# Substitutions in a nanobody against ThiS

How does a binder cover an oily patch that is ringed with charges? The sulfur carrier protein ThiS from Parashewanella poses that problem at a site where helical leucines and isoleucines lie among acidic side chains, basic side chains and exposed backbone. The binder is a 118-residue nanobody, numbered sequentially along its chain like the target.

Target sequence: MIQINYNGDQISIDKNSTILSAIEQAILLRDESISLKGIAVVYNNKVLPRRLWTETVCQQSDELQVFQAVAGG

Starting nanobody: EVQLVESGGGLVQPGGSLRLSCTASGMISIDSMMGWYRQAPGNQRELAATILHDGRLKYADSVKGRFTISRDKNTVYLQMNSLKPEDTAVYYCHLMDLDDDGNFDQYWGQGTQVTVSS

Backbone model:
Amino acid sequence: MIQINYNGDQISIDKNSTILSAIEQAILLRDESISLKGIAVVYNNKVLPRRLWTETVCQQSDELQVFQAVAGG
Amino acid sequence: EVQLVESGGGLVQPGGSLRLSCTASGMISIDSMMGWYRQAPGNQRELAATILHDGRLKYADSVKGRFTISRDKNTVYLQMNSLKPEDTAVYYCHLMDLDDDGNFDQYWGQGTQVTVSS
Repeated sequence: MIQINYNGDQISIDKNSTILSAIEQAILLRDESISLKGIAVVYNNKVLPRRLWTETVCQQSDELQVFQAVAGG
Repeated sequence: EVQLVESGGGLVQPGGSLRLSCTASGMISIDSMMGWYRQAPGNQRELAATILHDGRLKYADSVKGRFTISRDKNTVYLQMNSLKPEDTAVYYCHLMDLDDDGNFDQYWGQGTQVTVSS
């Protein structure tokens, strides 16, 4: 297990998790059940494009922000 | 439109086994998560087991060692062994589909009743 900051909260996820796997694990831990449109990911203060979510492996103490990109505008 | 079709529920004695299956109709992405949630009367829906998009398996502590989740493309299975009365619940197939535009879409089955009683 490693510890990462997910949307301001420290959570434990499996070692060698890609960004997408980390998001899946965070959803399960936080019991999130809503559909979100146009998700953006900021990984260590850099926007991470969708194609890299399955290629970038999280490390201990990484910071990950996941949010719905600008609605309306 | 994606639809989830569940089967395999029923009545079983304590210590018995059941196998649930769920098939997603329609197109789902390779980056999807499928699993099973359950809801006992008067309780909130809770995770039982799920398979992440990359094949990682996640189980609730209450079912570890007794339940086995597996997936073949659009079909997810839950083998439930050593069933206990506290496993009595409606079991819901769950799909979280992430598309190329960054949309998370969630789908739920209609639910299948599992009853463990002598």

All structures and outcomes here are computed, and none is measured. Each round makes substitutions in the incumbent, the best design so far, and is judged against it. Substituted residues always belong to the binder, and the partners they touch belong to the target.

## Leu52 to Phe, Asp54 to Leu, Gln106 to Glu

In CDR2, Leu52 rests against the target's Glu24 and Gln25, while Asp54 hydrogen-bonds to Ser21 near the like-charged Glu24. In CDR3, Gln106 touches Ser33 and hydrogen-bonds to Ile34 and Ser35. What does replacing all three do?

Computed binding goes down sharply, and the starting design stays. The variant cannot be placed reliably, so no single substitution can be blamed.

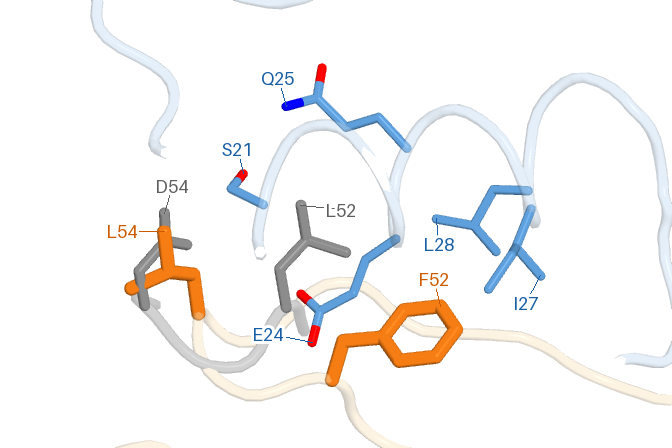
Leu52 to Phe and Asp54 to Leu near target Ser21, Glu24 and Gln25, with old side chains gray, new ones orange and target residues blue. These views use one predicted model apiece and draw its polar contacts as dashes; the discussion ignores those that don't recur across predictions.

## Arg56 to Glu

Arg56 in CDR2 forms a salt bridge with the target's Asp14 and hydrogen-bonds to Ser21 and the backbone of Lys15 and Asn16. How does a charge reversal fare?

Predicted binding is far weaker, and the substitution is dropped. No dependable pose emerges, plausibly because glutamate repels Asp14.

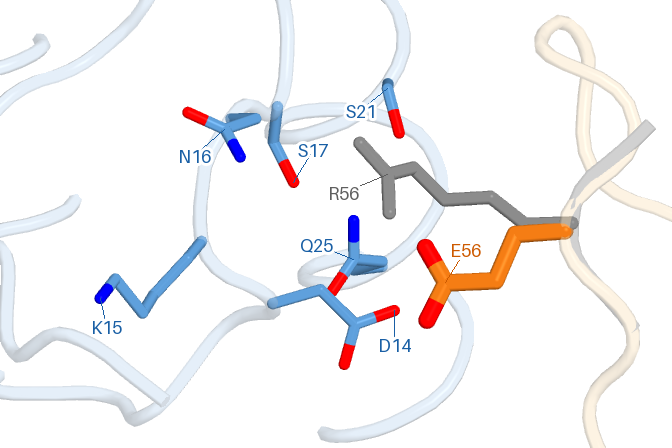
Arg56 to Glu, overlaid on the earlier pose, near target Asp14, Lys15, Asn16 and Ser21.

## Asp99 to Trp

Asp99 in CDR3 hydrogen-bonds to the target's Arg50 through its own backbone. Does the side chain matter?

This variant ranks far lower and is discarded. Its placement is uncertain, and the old contact does not explain the loss, since tryptophan has the same backbone atoms.

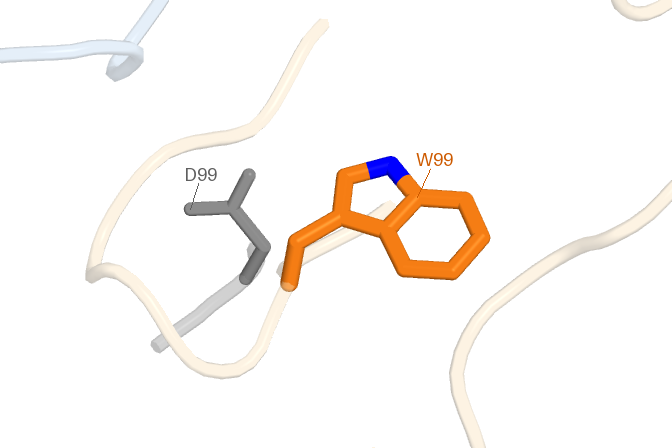
Asp99 to Trp, with no target residue close enough to draw.

## Asp31 to Ile, Asp100 to Glu, Gly102 to Pro

The binder's Asp31, in CDR1, touches the target's Leu20 and pairs with Arg50. In CDR3, Asp100 grazes Arg50 and Gly102 makes a backbone hydrogen bond with Ile39. What follows from trading a salt bridge and a flexible glycine?

Computed binding goes up, and this becomes the incumbent. Ile31 and Glu100 only brush Leu20 and Arg50 respectively, while Pro102 bonds to the backbones of both Gly38 and Ile39. Proline may steady the loop, though its share is not isolated.

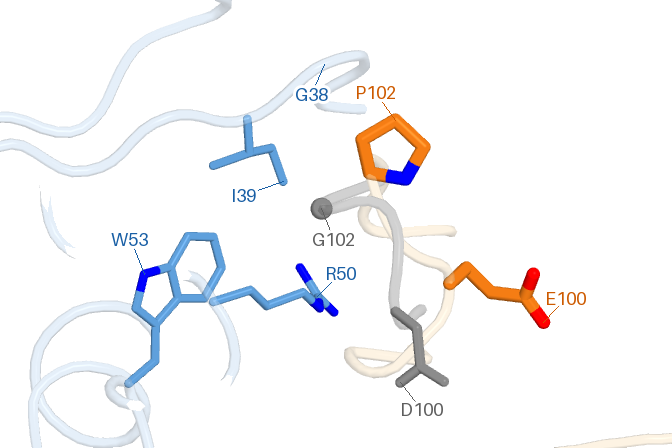
Gly102 to Pro and Asp100 to Glu near target Gly38, Ile39, Arg50 and Trp53.

## His53 to Phe

His53 in CDR2 lies against the target's Leu20, Ser21 and Glu24, bonding to Glu24 through both side chain and backbone. Can another flat ring serve?

The design ranks much lower, so histidine stays. No trustworthy pose is found. Phenylalanine's ring cannot hydrogen-bond as histidine's does, which probably leaves Glu24 short of a partner.

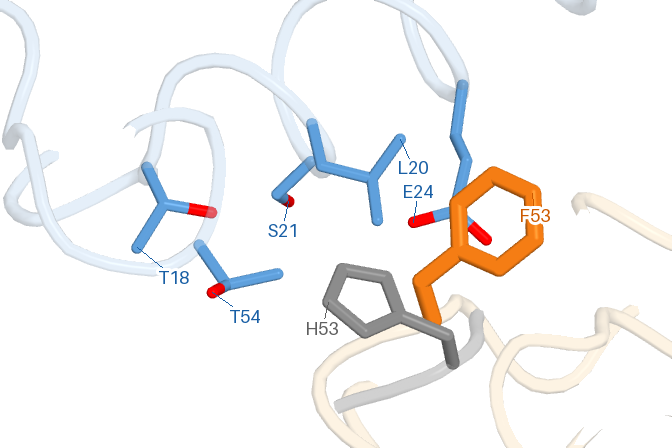
His53 to Phe, overlaid on the earlier pose, near target Leu20, Ser21 and Glu24.

## Lys58 to Glu, Asp99 to Ser, Phe104 to Tyr

Lys58 in CDR2 pairs with the target's Asp14 and touches Gln25 and Leu28, and Asp99 now only skims Arg50. Phe104 in CDR3 nestles among Leu20, Ile23, Ile27, Leu36, Ile39 and Trp53. Which way does this trio move the prediction?

Predicted binding is weaker, and the incumbent holds. Ser99 makes a backbone bond to Arg50, but Glu58 brings like charge close to Asp14 and Tyr104 has no lasting contact. Either repulsion or a hydroxyl unsuited to the oily pocket could account for the loss.

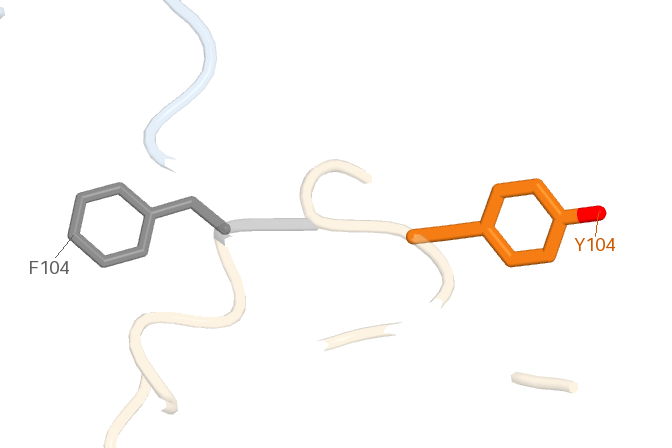
Phe104 to Tyr, with the old binder overlaid on the new pose and no target residue close enough to draw.

## Leu98 to Ile, Asn103 to Tyr

In CDR3, Leu98 touches the target's Leu20 and Glu24 and makes a backbone bond to Arg50. Asn103 leans on Lys37 and hydrogen-bonds to the backbone of Gly38. What do an isomer and a ring bring?

Computed binding goes down, and neither is kept. Ile98 retains only Leu20 and Tyr103 only Lys37, so the lost hydrogen bonds may contribute.

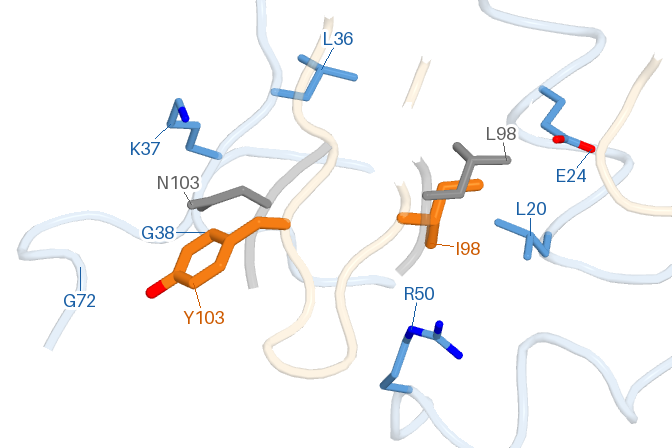
Asn103 to Tyr and Leu98 to Ile near target Leu20, Glu24, Lys37 and Gly38.

## Asp99 to Glu, Gln106 to Lys

Asp99 sits at the fringe of the target's Arg50, and Gln106 hydrogen-bonds to the backbone of Ile34. How do a longer acid and a new positive charge compare?

The pair ranks lower and is set aside. Glu99 gains a salt bridge with Arg50, but Lys106 merely touches Ser33. The pose shifts and the binder's Leu98 leaves Leu20 and Arg50, which may outweigh the new bridge.

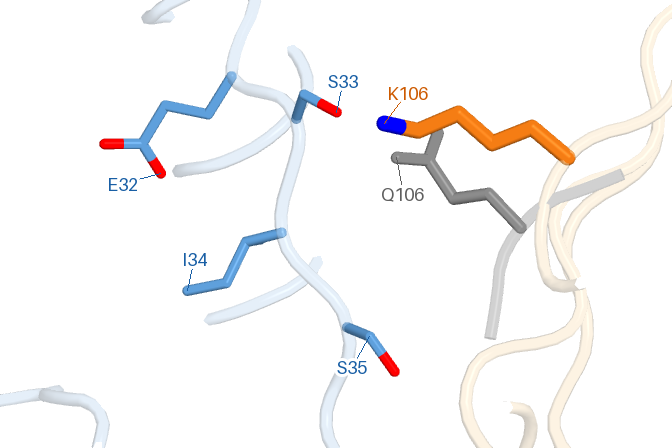
Gln106 to Lys near target Glu32, Ser33, Ile34 and Ser35.

## Leu52 to Thr, Arg56 to His, Lys58 to Ser

Leu52 covers the target's Glu24 and Gln25, while Arg56 and Lys58 both form salt bridges with Asp14. What happens when all three are replaced?

Predicted binding is much weaker, leaving the incumbent in place. The complex has no reliable arrangement. Removing both partners of Asp14 is one possible cause, and shrinking Leu52 is another.

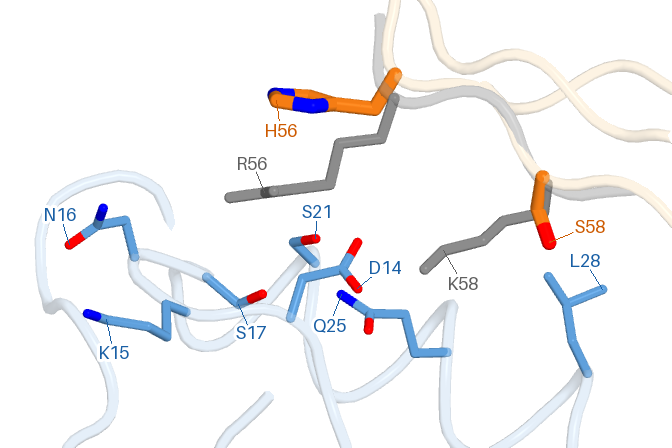
Arg56 to His and Lys58 to Ser, overlaid on the earlier pose, near target Asp14, Ser21, Gln25 and Leu28.

## Met96 to Leu, Gln106 to Tyr

Met96 in CDR3 rests on the target's Ile27, and Gln106 still bonds to the backbone of Ile34. How do a branched chain and an aromatic ring do?

The variant ranks higher and takes over as incumbent. Leu96 only brushes Ile27, but Tyr106 lies across Ser33 and Ile34 and makes a backbone bond to Ser35. The binder's Arg45 also reaches the target's Asp31 and Ser33. Broader coverage of this loop may explain the pair's gain.

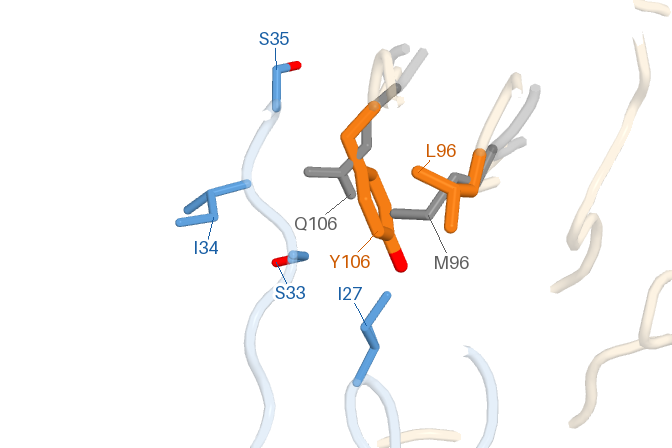
Gln106 to Tyr and Met96 to Leu near target Ile27, Ser33, Ile34 and Ser35.

## Lys58 to Tyr, Pro102 to Phe, Asn103 to Phe

Lys58 pairs with the target's Asp14. Pro102 bonds to the Gly38 and Ile39 backbone and now touches Arg50 and Trp53, while Asn103 meets Lys37 and Gly38. What do three aromatic rings offer?

Computed binding goes down steeply, and all are rejected. Tyr58 touches only Leu28, Phe102 skims its neighbours and Phe103 rests on Gly38. The binder's Phe104 also loses its backbone bond with Leu36. Bulk seems a poor exchange for these polar contacts.

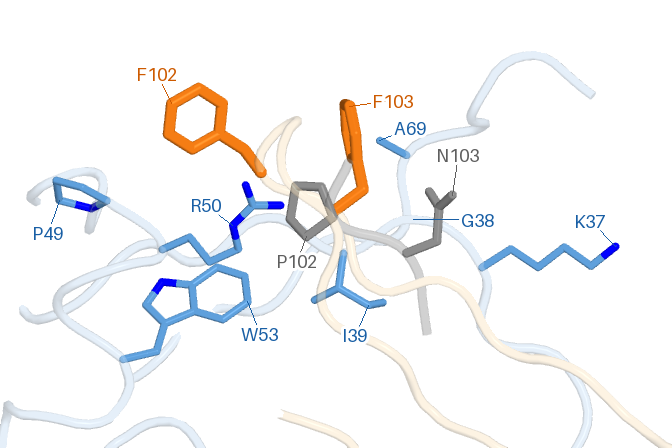
Pro102 to Phe and Asn103 to Phe near target Lys37, Gly38, Ile39, Arg50 and Trp53.

## Tyr106 to Met

Tyr106 covers the target's Ser33 and Ile34 and bonds to Ser35. Does a flexible nonpolar chain do the same job?

Predicted binding is weaker, so tyrosine remains. Met106 makes only glancing contact from Glu32 to Ser35, suggesting that the broad ring fits this loop better.

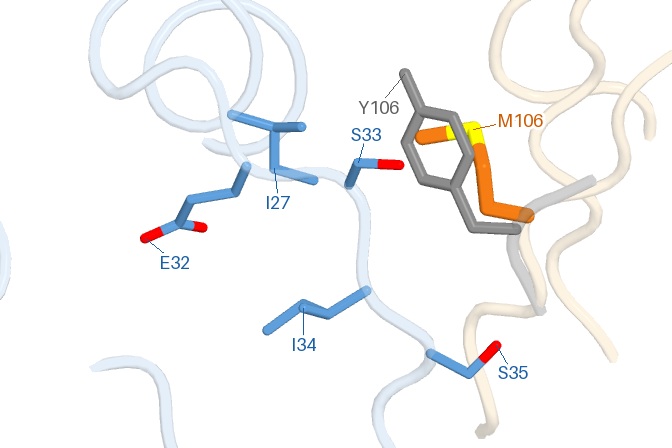
Tyr106 to Met near target Glu32, Ser33, Ile34 and Ser35.

## Leu52 to Glu

Leu52 lies against the target's Glu24 and Gln25. How does a charged residue fare beside these polar neighbours?

It ranks far lower and is not kept. The pose is unresolved, but a likely cause is an acid pressed against Glu24, where leucine offered a neutral surface.

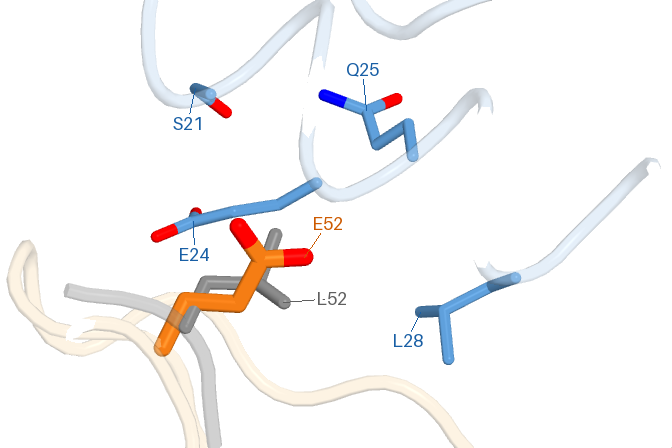
Leu52 to Glu, overlaid on the earlier pose, near target Ser21, Glu24, Gln25 and Leu28.

## Ile30 to Phe

Ile30 in CDR1 has no persistent contact with the target. Does a larger side chain change anything?

Computed binding goes up, making this the incumbent. Phe30 reaches the target's Leu20, probably burying more of its oily surface. The gain comes even though the binder's Arg45 loses its bonds to the target's Asp31 and Ser33.

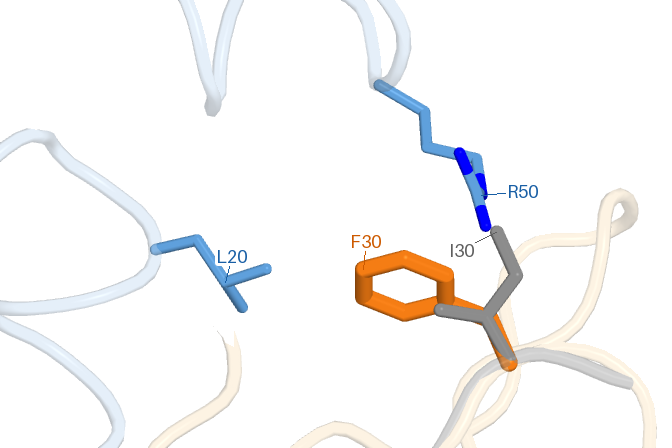
Ile30 to Phe near target Leu20 and Arg50.

## Pro102 to Ala, Phe104 to Trp

Pro102 bonds to the target's Gly38 and Ile39 and touches Arg50 and Trp53. Phe104 sits among Leu20, Ile23 and Ile39, with a backbone bond to Leu36. What comes of shrinking one and enlarging the other?

Predicted binding is far weaker, and the incumbent stands. Both positions keep their backbone bonds and Trp104 adds the target's Trp53, so the contacts do not explain the drop. A looser loop or a crowded pocket is possible.

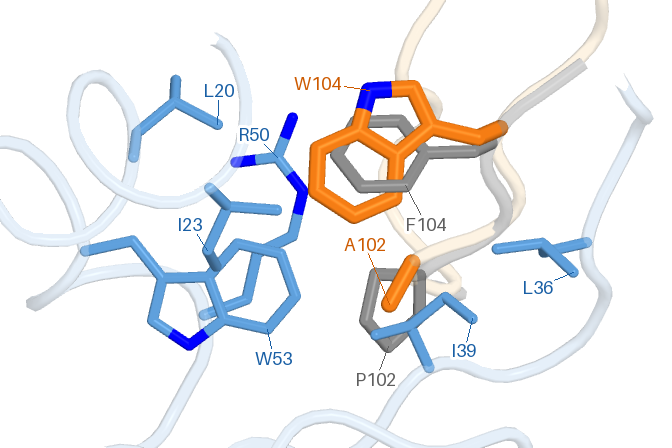
Phe104 to Trp and Pro102 to Ala near target Leu20, Ile23, Ile39 and Trp53.

## Leu98 to Val, Tyr106 to Ile

Leu98 now touches the target's Leu20, Arg50 and Trp53, and Tyr106 covers Ser33 and Ile34. How do smaller, branched side chains compare?

The design ranks lower and goes no further. Ile106 keeps tyrosine's partners, but Val98 and the binder's Phe104 both lose Leu20. Uncovering that leucine may be the cost.

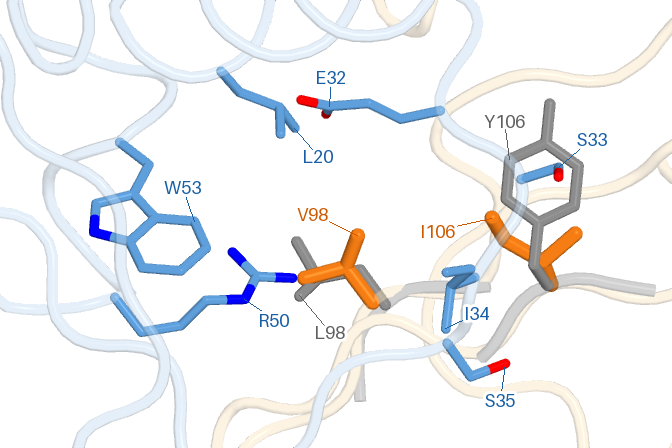
Tyr106 to Ile and Leu98 to Val near target Leu20, Ser33, Ile34 and Arg50.

## Arg56 to Ile

Arg56 pairs with the target's Asp14 and hydrogen-bonds to Asn16 and Ser21. What does a neutral replacement do?

Computed binding is about unchanged, and the incumbent keeps arginine. Ile56 only grazes Asp14 and Ser21, while the binder's His53 gains a bond to Thr18. The salt bridge looks dispensable here, so glutamate's earlier loss more likely reflects repulsion.

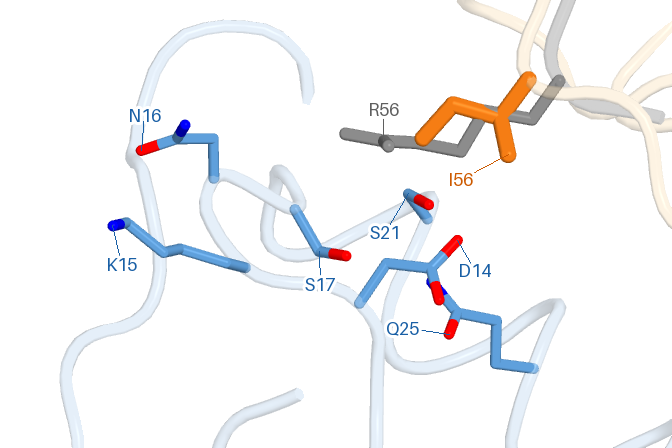
Arg56 to Ile near target Asp14, Asn16 and Ser21.

## Asn103 to Phe, Phe104 to Tyr

Asn103 hydrogen-bonds to the backbone of the target's Gly38, and Phe104 meets Leu20, Ile23 and Ile39. What happens when the hydrogen-bonding side chain moves one place along?

Predicted binding is weaker, and both substitutions are dropped. Phe103 touches Lys37 and Gly38 without the bond, and Tyr104 exchanges Leu20 for Ile27. Each may be mismatched to the polarity of its surroundings.

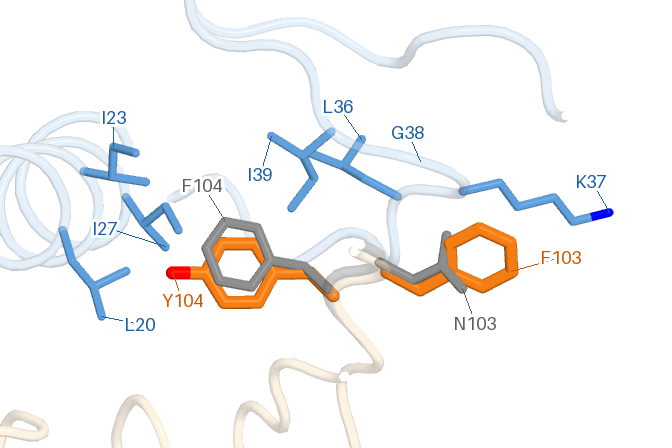
Phe104 to Tyr and Asn103 to Phe near target Ile23, Ile27, Lys37 and Gly38.

## Asp99 to Arg, Asp105 to Glu

Asp99 again makes a backbone bond to the target's Arg50, and Asp105 in CDR3 forms a salt bridge with Lys37. What results from reversing one acid and lengthening the other?

Computed binding goes down, and the incumbent is retained. Arg99 keeps the backbone bond, while Glu105 loses Lys37 and only skims Ser35. The missing bridge or the positive charge near Arg50 could be responsible.

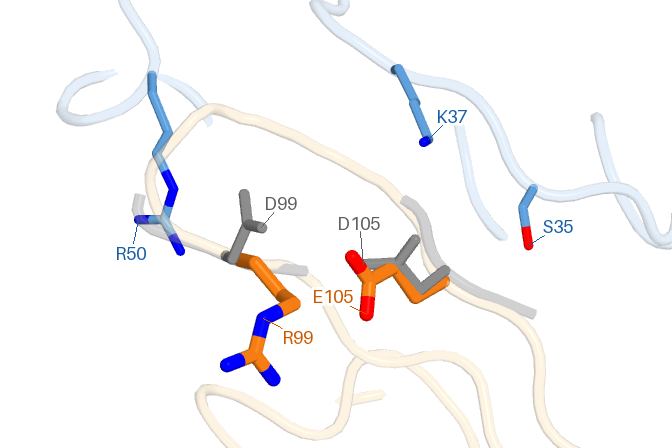
Asp99 to Arg and Asp105 to Glu near target Ser35, Lys37 and Arg50.

## The resulting design and what ThiS asks of a binder

The best design carries Phe30, Ile31, Leu96, Glu100, Pro102 and Tyr106. It ranks far higher than the start, and its interface is predicted with confidence.

Final nanobody: EVQLVESGGGLVQPGGSLRLSCTASGMISFISMMGWYRQAPGNQRELAATILHDGRLKYADSVKGRFTISRDKNTVYLQMNSLKPEDTAVYYCHLLDLDEDPNFDYYWGQGTQVTVSS

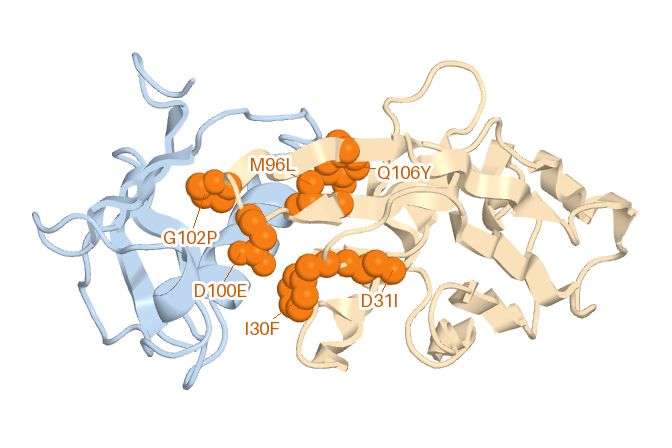
The final complex, with the target pale blue, the binder pale orange and side chains that differ from the start as orange spheres.

The predictions favor nonpolar cover for the target's Leu20, Ile23 and Ile39, supplied by the binder's Phe30, Leu98 and Phe104. Along the target's loop and strand from Ser33 to Ile39, they favor backbone hydrogen bonds, with proline at binder position 102, a small amide at 103 and tyrosine at 106. The binder's Asp99 and Asp105 lie by the target's Arg50 and Lys37. Evidence for positions 98 and 102 to 105 comes only from combined substitutions.

In CDR2, the predictions favor leucine at 52 and hydrogen-bonding histidine at 53 against the target's Glu24. Lys58 pairs with the target's Asp14, while position 56 accepts arginine or isoleucine. They disfavor new acids facing Asp14 or Glu24, tryptophan at binder position 99, and rings that displace hydrogen bonds at 53 or 103.